User: The target is Group-specific protein: MLGLMLTKEERKEMEYILKRELEELLFDFEDERIHEVVKKAMEERYKIIFCLFRRVANTEECIRYVRKRIFY
The starting nanobody, numbered sequentially along its chain, is: EVQLVESGGGLVQPGGSLTLSCAASGSISRILAMAWYRQAPGKKRELVAEIFIIDIIDYMDSVKGRFTISRDNAKNSVYLQMNSLRAEDTAVYYCAAATDDDDEGEYAHWGQGTLVTVSS

Modelled complex:
């Protein structure tokens, strides 16, 4: 287990970076050219990124990305 | 509309265990997340545990290793197993749900609460 101490500004930037990664994965899930084996790996990556996001984002933002994920 | 009914609260000695249950009924809206909150007298309501439909669970730090949230999809229910209870766990526990039809990111549905008292 590795812990990090973040300043308030660093936490905001981490939240932004993680949102971008979640959004990119969501966009790629819609791409029919991507092989199913790769999409399975992307689903596992989404869960890992989401767990990191939950550590820096509030519950309301987390539910937003759950909604976005299950829509597709 | 989704209706939430909690049960399982009561009086218990320190070190004891309780299981809280929350049954969701009424609406056909998809439930995106369910959570347990608690509010002790004179304190703000705080998130205790939550479970997302994508099979991700989170706990507040002080309950990790003692409490377990779980879901029974067939019964549309969520549970909170509380072990090694302490006096500081005394609170009214509320079940909350966010559905597909709610405003984005909102826990809009709440039960009436069930009292847990941890006392000698």
């Amino acid at each position: 287990m590795l812990g990090l101490m973040l300043t308030k500004e660093e936490r905001k930037e981490m939240e932004y970076i993680l949102k971008r990664e979640l959004e990119e994965l969501l966009f790629d899930f819609e791409d029919e050219r991507i092989h199913e084996v790769v999409k399975k790996a992307m689903e596992e990556r989404y869960k890992i990124i989401f767990c990191l996001f939950r550590r820096v984002a509030n519950t309301e933002e987390c539910i937003r990305y759950v909604r976005k994920r299950i829509f597709y | 509309e989704v209706q939430l009914v909690e049960s399982g609260g009561g009086l218990v000695q320190p070190g004891g265990s309780l299981t809280l249950s929350c049954a969701a009924s009424g609406s056909i809206s998809r439930i995106l997340a369910m959570a347990w909150y608690r509010q002790a007298p004179g304190k703000k309501r705080e998130l205790v545990a939550e479970i997302f439909i994508i099979d991700i669970i989170d706990y507040m730090d002080s309950v990790k290793g003692r409490f377990t949230i779980s879901r029974d999809n067939a019964k549309n229910s969520v549970y909170l197993q509380m072990n090694s209870l302490r006096a500081e766990d005394t609170a009214v526990y509320y079940c909350a749900a966010a559905t597909d039809d709610d405003d984005e990111g909102e826990y809009a549905h709440w039960g009436q609460g069930t009292l847990v008292t941890v006392s000698s």

Reply: Every structure and every effect on binding discussed here is a computed prediction, not a measurement.

User: Binder D102, in CDR3, has a backbone hydrogen bond with target R67. Is the D102→T variant a gain or a loss for binding?

Reply: Seemingly neither; the prediction is a wash. Threonine keeps that bond, so the negative charge appears dispensable here. Elsewhere, binder F52 gains contact with target I63, and binder D100 loses its backbone bond to target R67. The starting design remains the template for further mutations.

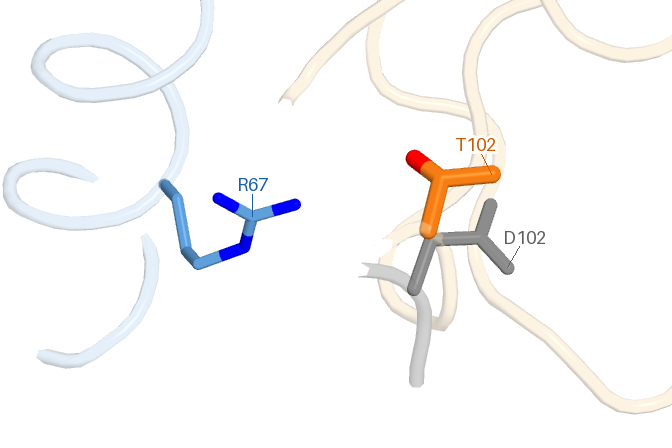
D102→T beside target R67, with the old side chain gray, the new one orange and target residues blue. The close-ups each come from a single predicted structure, whose polar contacts are dashed; the description keeps to bonds found in a majority of the models.

User: In CDR3, D101 only grazes target R67, as G105 does target E60 and I63. With D101→P and G105→R, does the nanobody bind less or more avidly?

Reply: Less avidly, by prediction, and it has no reliable placement on the target. Proline restricts the backbone and replacing glycine removes flexibility, so either mutation might distort the loop.

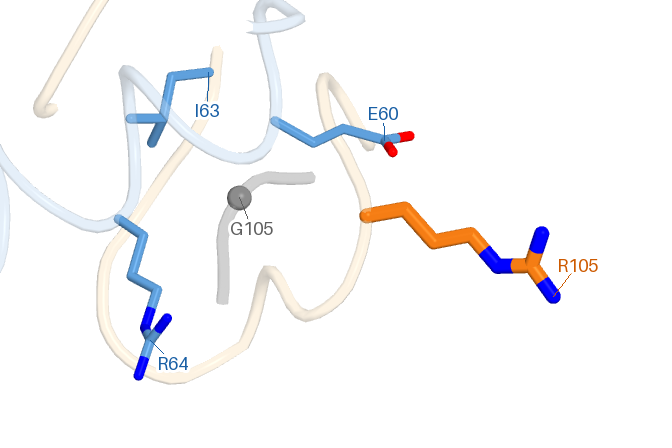
G105→R overlaid on the template's pose, with target E60, I63 and R64.

User: E50 in CDR2 brushes target R54 and T59, while Y107 in CDR3 rests against that same threonine. What are E50→L and Y107→W likely to do to binding?

Reply: Likely diminish it, the prediction says. The bound arrangement becomes uncertain. Removing an acid near target R54 could be costly, as could fitting a larger ring against target T59, but the two effects cannot be separated.

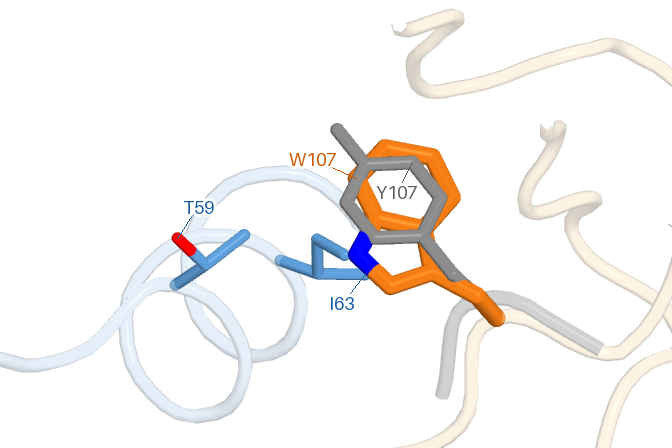
Y107→W with target T59 and I63.

User: D58 in CDR2 lies against target R54 and forms a salt bridge with it, while binder G105 hardly reaches the target. Is D58→L with G105→R a gain or a loss?

Reply: The computed result is about even, so the template stays. Leucine keeps the contact with target R54 but gives up the salt bridge. The new arginine meets target E60, and their backbones form a hydrogen bond. Binder L32 shifts from target I70 to V66, while binder F52 and I54 reach target I63 and R69, respectively. The added contacts may offset the lost charge pair.

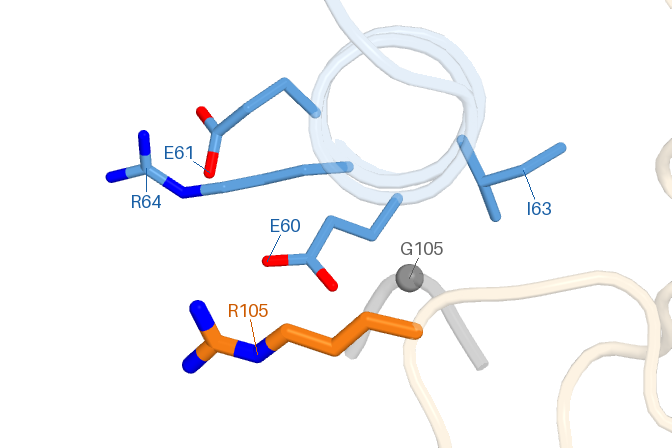
G105→R with target E60, E61, I63 and R64.

User: A33 in CDR1 makes only glancing contact with target I63. Does the A33→L variant bind less or more avidly than the template?

Reply: It is predicted to bind less avidly. No dependable complex emerges, so the cause is unclear, though there may be too little room for leucine where alanine fits.

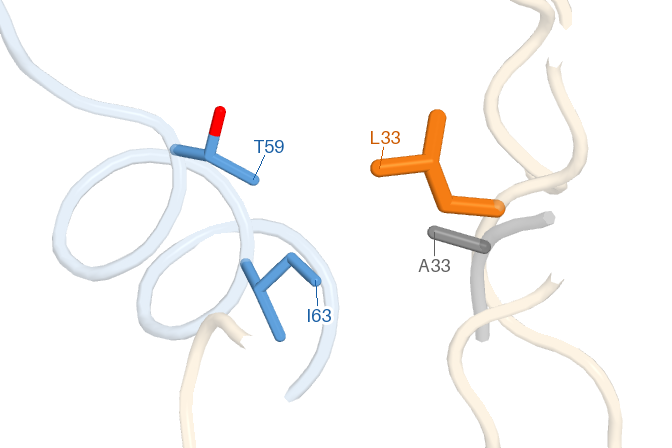
A33→L with target T59 and I63.

User: What are D58→T and G105→L likely to do? They replace the binder's salt bridge partner for target R54 and its glycine near target E60 and I63.

Reply: They are expected to diminish binding sharply, and the nanobody's position is left unresolved. Threonine loses the charge and may be too short to compensate through packing, while leucine brings a greasy side chain into a largely charged patch. Either could contribute.

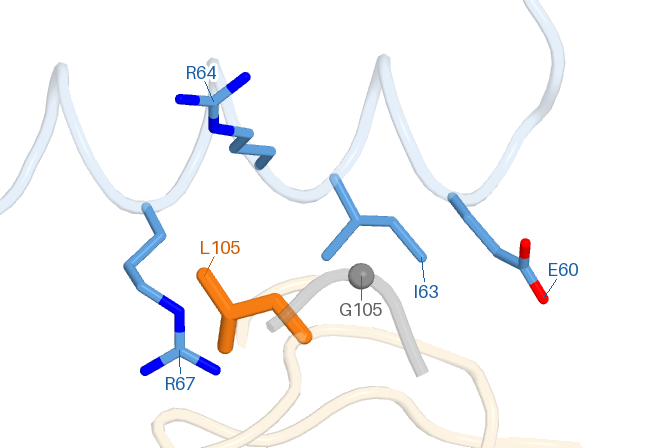
G105→L overlaid on the template's pose, with target E60, I63, R64 and R67.

User: I57 in CDR2 has a backbone hydrogen bond with target R54. In your view, is I57→T a gain or a loss?

Reply: Neither, as modelled, and it is not carried forward. Threonine has no lasting contact with the target, which suggests that neither the isoleucine nor that bond contributes much.

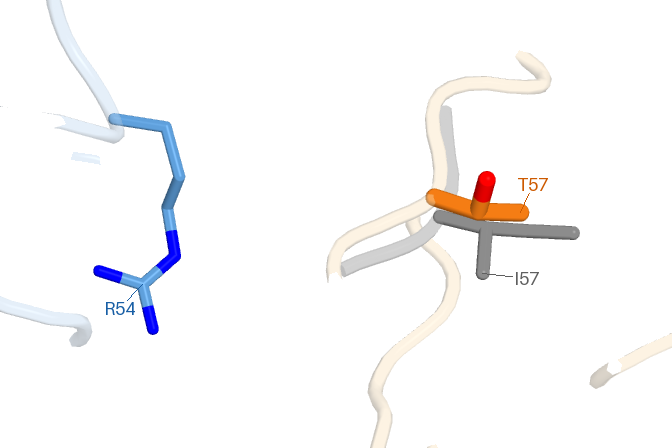
I57→T with target R54.

User: R30 in CDR1 leans on target I70, and E104 in CDR3 has no consistent partner on the target. Does a variant with R30→L and E104→F bind less or more avidly?

Reply: Far less avidly, according to the prediction, with no trustworthy binding geometry. Both mutations trade a charge for a hydrophobic group. The glutamate might offer longer-range attraction to the target's nearby basic residues, but losing the arginine's contact could matter just as much.

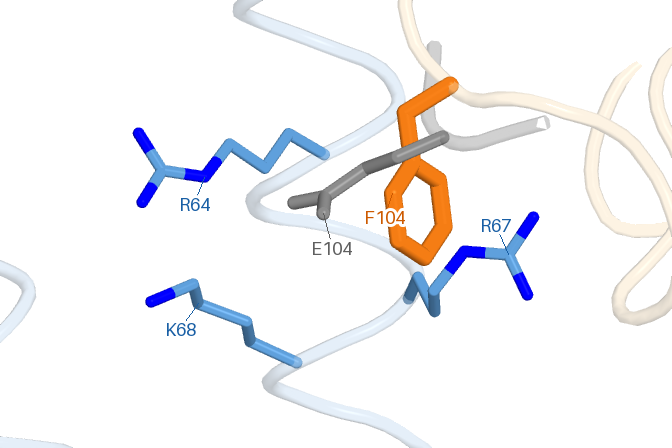
E104→F overlaid on the template's pose, with target R64, R67 and K68.

User: D100 in CDR3 holds target R67 through a salt bridge and a backbone hydrogen bond, and binder G105 skims target E60 and I63. What are D100→N and G105→E likely to do?

Reply: Likely enhance binding, by prediction. Asparagine loses the salt bridge but keeps the backbone bond. The new glutamate lies against target E60, I63 and R64 and forms salt bridges with target R64 and R67, while binder L32 adds target V66. In effect, a negative charge moves to where it can reach both arginines, which plausibly explains the gain, although neither mutation is tested alone. This variant becomes the template.

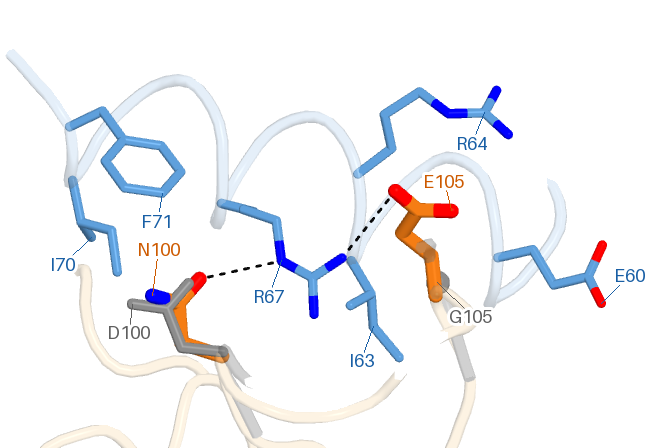
G105→E and D100→N with target E60, I63, R64, R67, I70 and F71.

User: In CDR2, I54 sits against target F50 and V66, and D58 pairs with target R54. Is I54→A with D58→Y a gain or a loss against the new template?

Reply: A predicted loss. Alanine touches target F71 instead of F50 and V66, and tyrosine lies against target R54 without a salt bridge. CDR3 also shifts: backbone bonding to target R67 passes from binder N100 and D102 to E104, and contact with target I63 passes from binder E105 to Y107. Reduced cover of the hydrophobic patch is a plausible cause, though the pairing leaves that open.

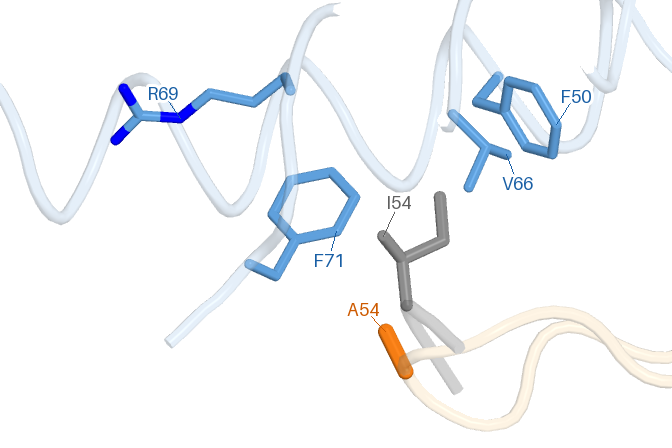
I54→A with target F50, V66, R69 and F71.

User: I56 in CDR2 nestles against K47, F50 and C51 on a target helix. Does I56→K bind less or more avidly?

Reply: Much less avidly in the prediction, which cannot place the nanobody with confidence. Lysine probably fits poorly because it brings a positive charge onto a hydrophobic surface next to target K47 and R54.

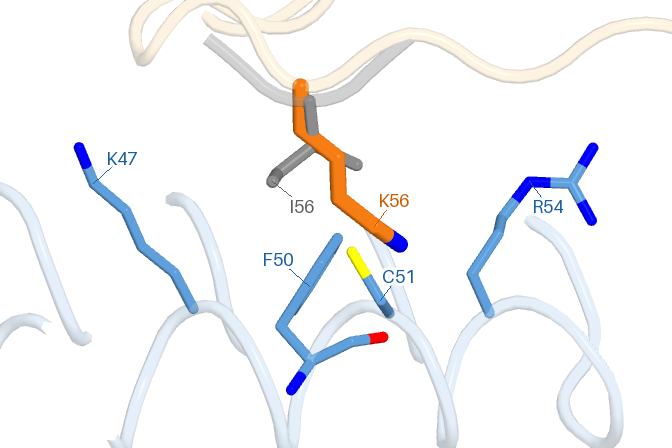
I56→K overlaid on the template's pose, with target K47, F50, C51 and R54.

User: What is I56→T likely to do at that same contact with target K47, F50 and C51?

Reply: Likely diminish binding greatly, as computed. No well-defined complex results. Threonine is uncharged and branches near the backbone as isoleucine does, so the trouble may be its hydroxyl, which is costly to bury without a hydrogen-bond partner.

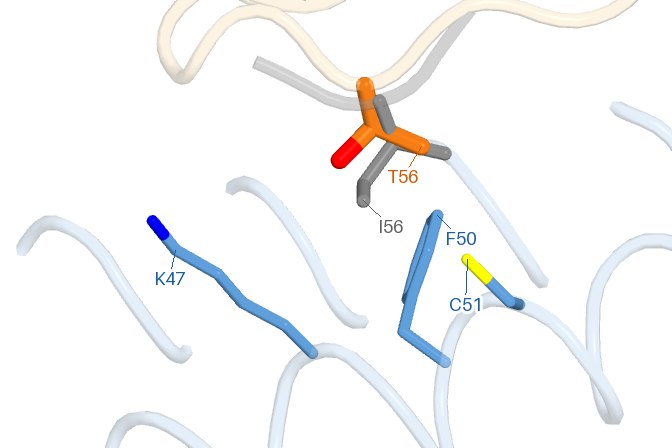
I56→T overlaid on the template's pose, with target K47, F50 and C51.

User: L32 in CDR1 contacts target V66, R67 and I70, and binder D102 has its backbone bond to target R67. Is L32→Y with D102→L a gain or a loss?

Reply: A large predicted loss, with the binding mode in doubt. Tyrosine may be too bulky for the space that leucine fills. Binder position 102 tolerates threonine in the starting design, but that does not establish that it accepts a hydrophobic leucine.

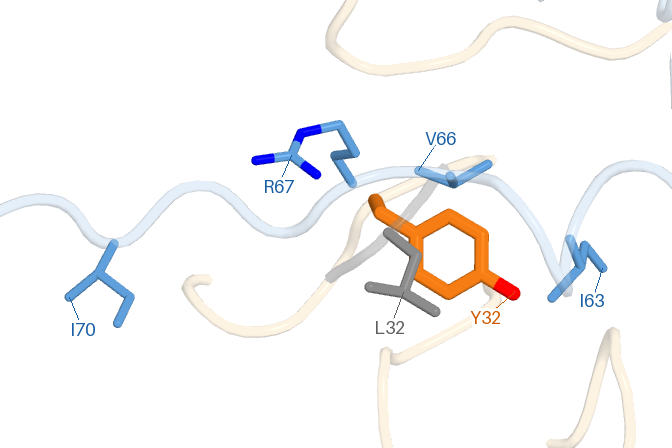
L32→Y with target I63, V66, R67 and I70.

User: Binder D58 forms its salt bridge with target R54, and T99 in CDR3 has a backbone hydrogen bond with target R67. With D58→Y and T99→V, is binding less or more avid?

Reply: More avid, by prediction, and both mutations enter the template. Tyrosine rests on target R54, while valine makes no steady contact. Binder L32, I54 and N100 gain packing against target F71, I70 and R67, respectively. An aromatic ring can pair well with arginine, and valine may reshape the loop, so either could help. The result also makes I54→A the likelier culprit in the earlier variant containing D58→Y.

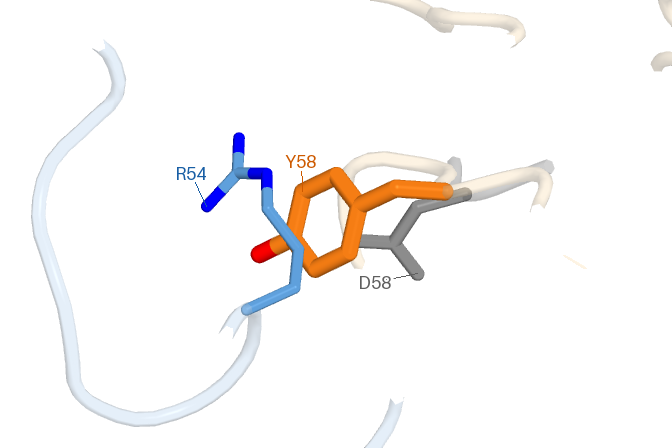
D58→Y with target R54.

User: Binder I56 covers target K47, F50 and C51, while E106 in CDR3 just brushes target I63. What are I56→Q and E106→I likely to do?

Reply: They are predicted to weaken binding severely, leaving no convincing fit. A polar glutamine on the hydrophobic patch would be consistent with the lysine and threonine results, though E106→I may share the blame.

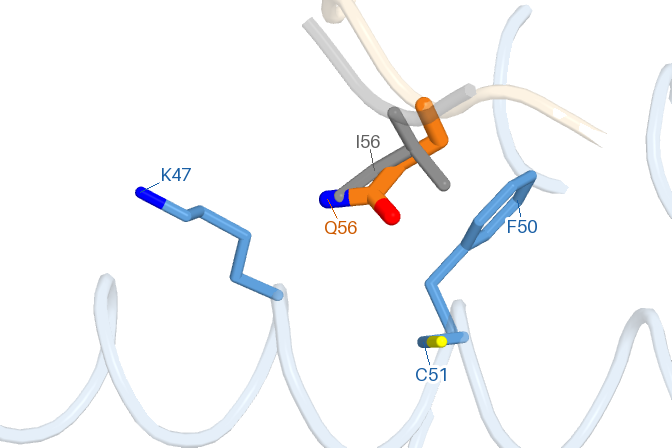
I56→Q with target K47, F50 and C51.

User: Is I56→V, again facing target K47, F50 and C51, a gain or a loss?

Reply: A gain, as modelled, and it joins the template. Valine keeps those contacts, and binder I54 now reaches target Y46. A slightly smaller hydrophobic side chain may let CDR2 settle more closely against the helix. Valine and threonine have nearly the same shape, so their opposite outcomes point to polarity as threonine's problem.

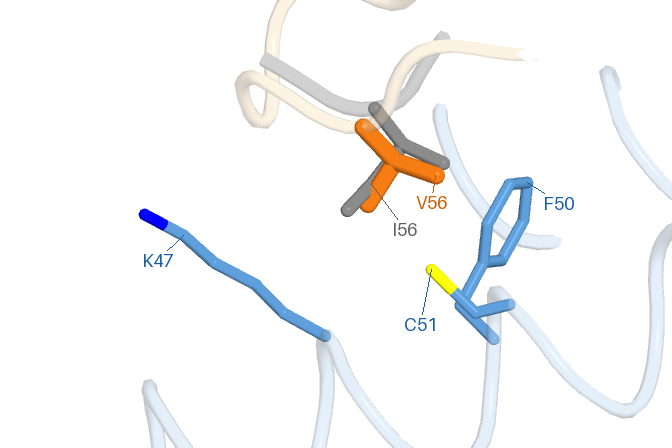
I56→V with target K47, F50 and C51.

User: Binder V56 now meets target K47, F50 and C51, and binder N100 lies against target R67 and F71. Does reverting both, with V56→I and N100→D, make binding less or more avid?

Reply: Far less avid in the prediction. Isoleucine keeps target K47 and F50 but misses C51, while aspartate forms a salt bridge with target R67 and still touches F71. Binder L32 loses target F71, and binder I54 loses target Y46. The restored salt bridge does not rescue the variant, perhaps because packing suffers and binder E105 already serves that arginine.

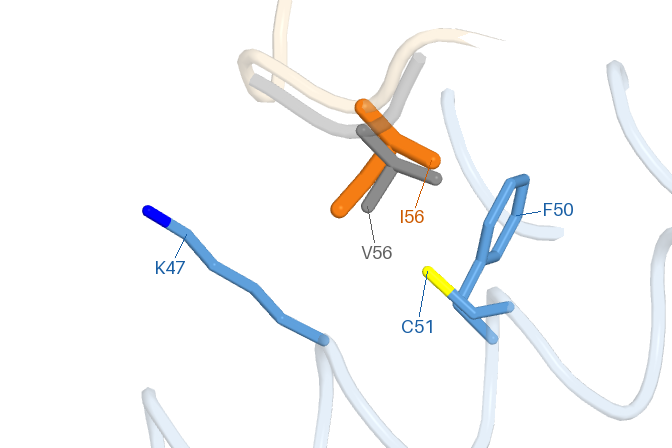
V56→I with target K47, F50 and C51.

User: What is V56→Q alone likely to do, where valine touches target K47, F50 and C51?

Reply: Likely diminish binding a great deal, the prediction indicates. The nanobody has no clear position on the target. Here glutamine is harmful by itself, probably because its longer, polar side chain suits this nonpolar contact poorly.

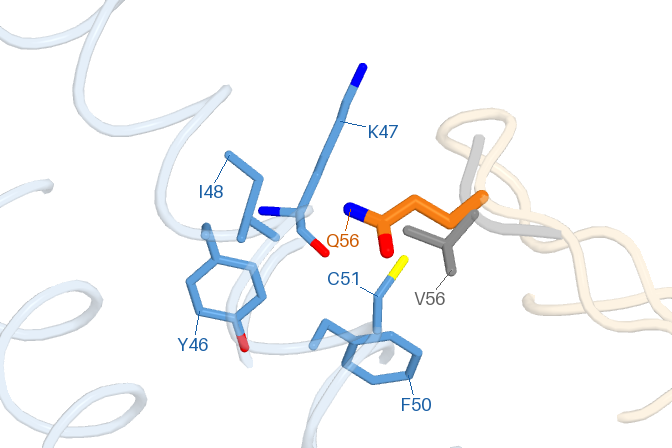
V56→Q overlaid on the template's pose, with target Y46, K47, I48, F50 and C51.

User: In the template, binder E50 forms a salt bridge with target R54, and binder Y58 rests on the same arginine. Is E50→S with Y58→T a gain or a loss?

Reply: A heavy computed loss, without a reliable bound structure. Two short hydroxyl side chains replace the acid and the ring, probably depriving target R54 of both charge pairing and packing. Their separate shares are unknown.

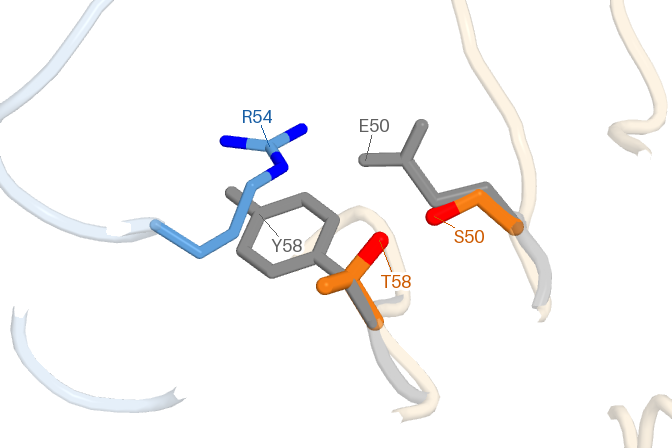
E50→S and Y58→T overlaid on the template's pose, with target R54.

User: Which design comes out best overall?

Reply: The template carrying I56→V, D58→Y, T99→V, D100→N and G105→E is predicted to bind far better than the start, with a confidently modelled interface. Its sequence is: EVQLVESGGGLVQPGGSLTLSCAASGSISRILAMAWYRQAPGKKRELVAEIFIIDVIYYMDSVKGRFTISRDNAKNSVYLQMNSLRAEDTAVYYCAAAVNDDDEEEYAHWGQGTLVTVSS

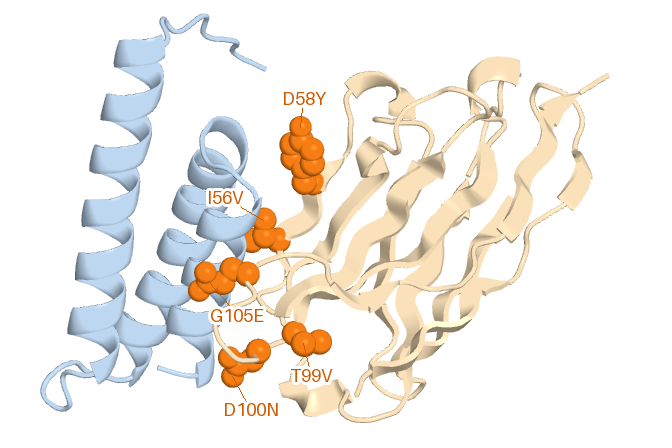
The whole final complex, with the target pale blue, the binder pale orange and side chains that differ from the start as orange spheres.

User: What does this target want from a binder?

Reply: The predictions favor close hydrophobic cover of its helices. Binder F52, I54 and V56 gather around target F50, while binder L32, I53 and I54 together cover target V66, I70 and F71. Binder A98 and Y107 extend the contact to target I63 and T59. The clearest preference is at binder position 56, where compact, nonpolar valine beats isoleucine, and lysine, threonine and glutamine fare very badly.

They also favor well-placed partners for the target's arginines: an acid at binder position 50 and tyrosine at 58 for target R54, and glutamate at binder position 105 for target R64 and R67, alongside a neutral asparagine at 100. These preferences rest on paired mutations, so they are less certain individually.

The predictions argue against enlarging binder A33 to leucine and, more tentatively, against shrinking I54, putting threonine at 58, or adding bulk at 32 or 107. Overall, they favor snug nonpolar side chains on the hydrophobic patch and negative charges placed where they reach the arginines without disturbing that packing.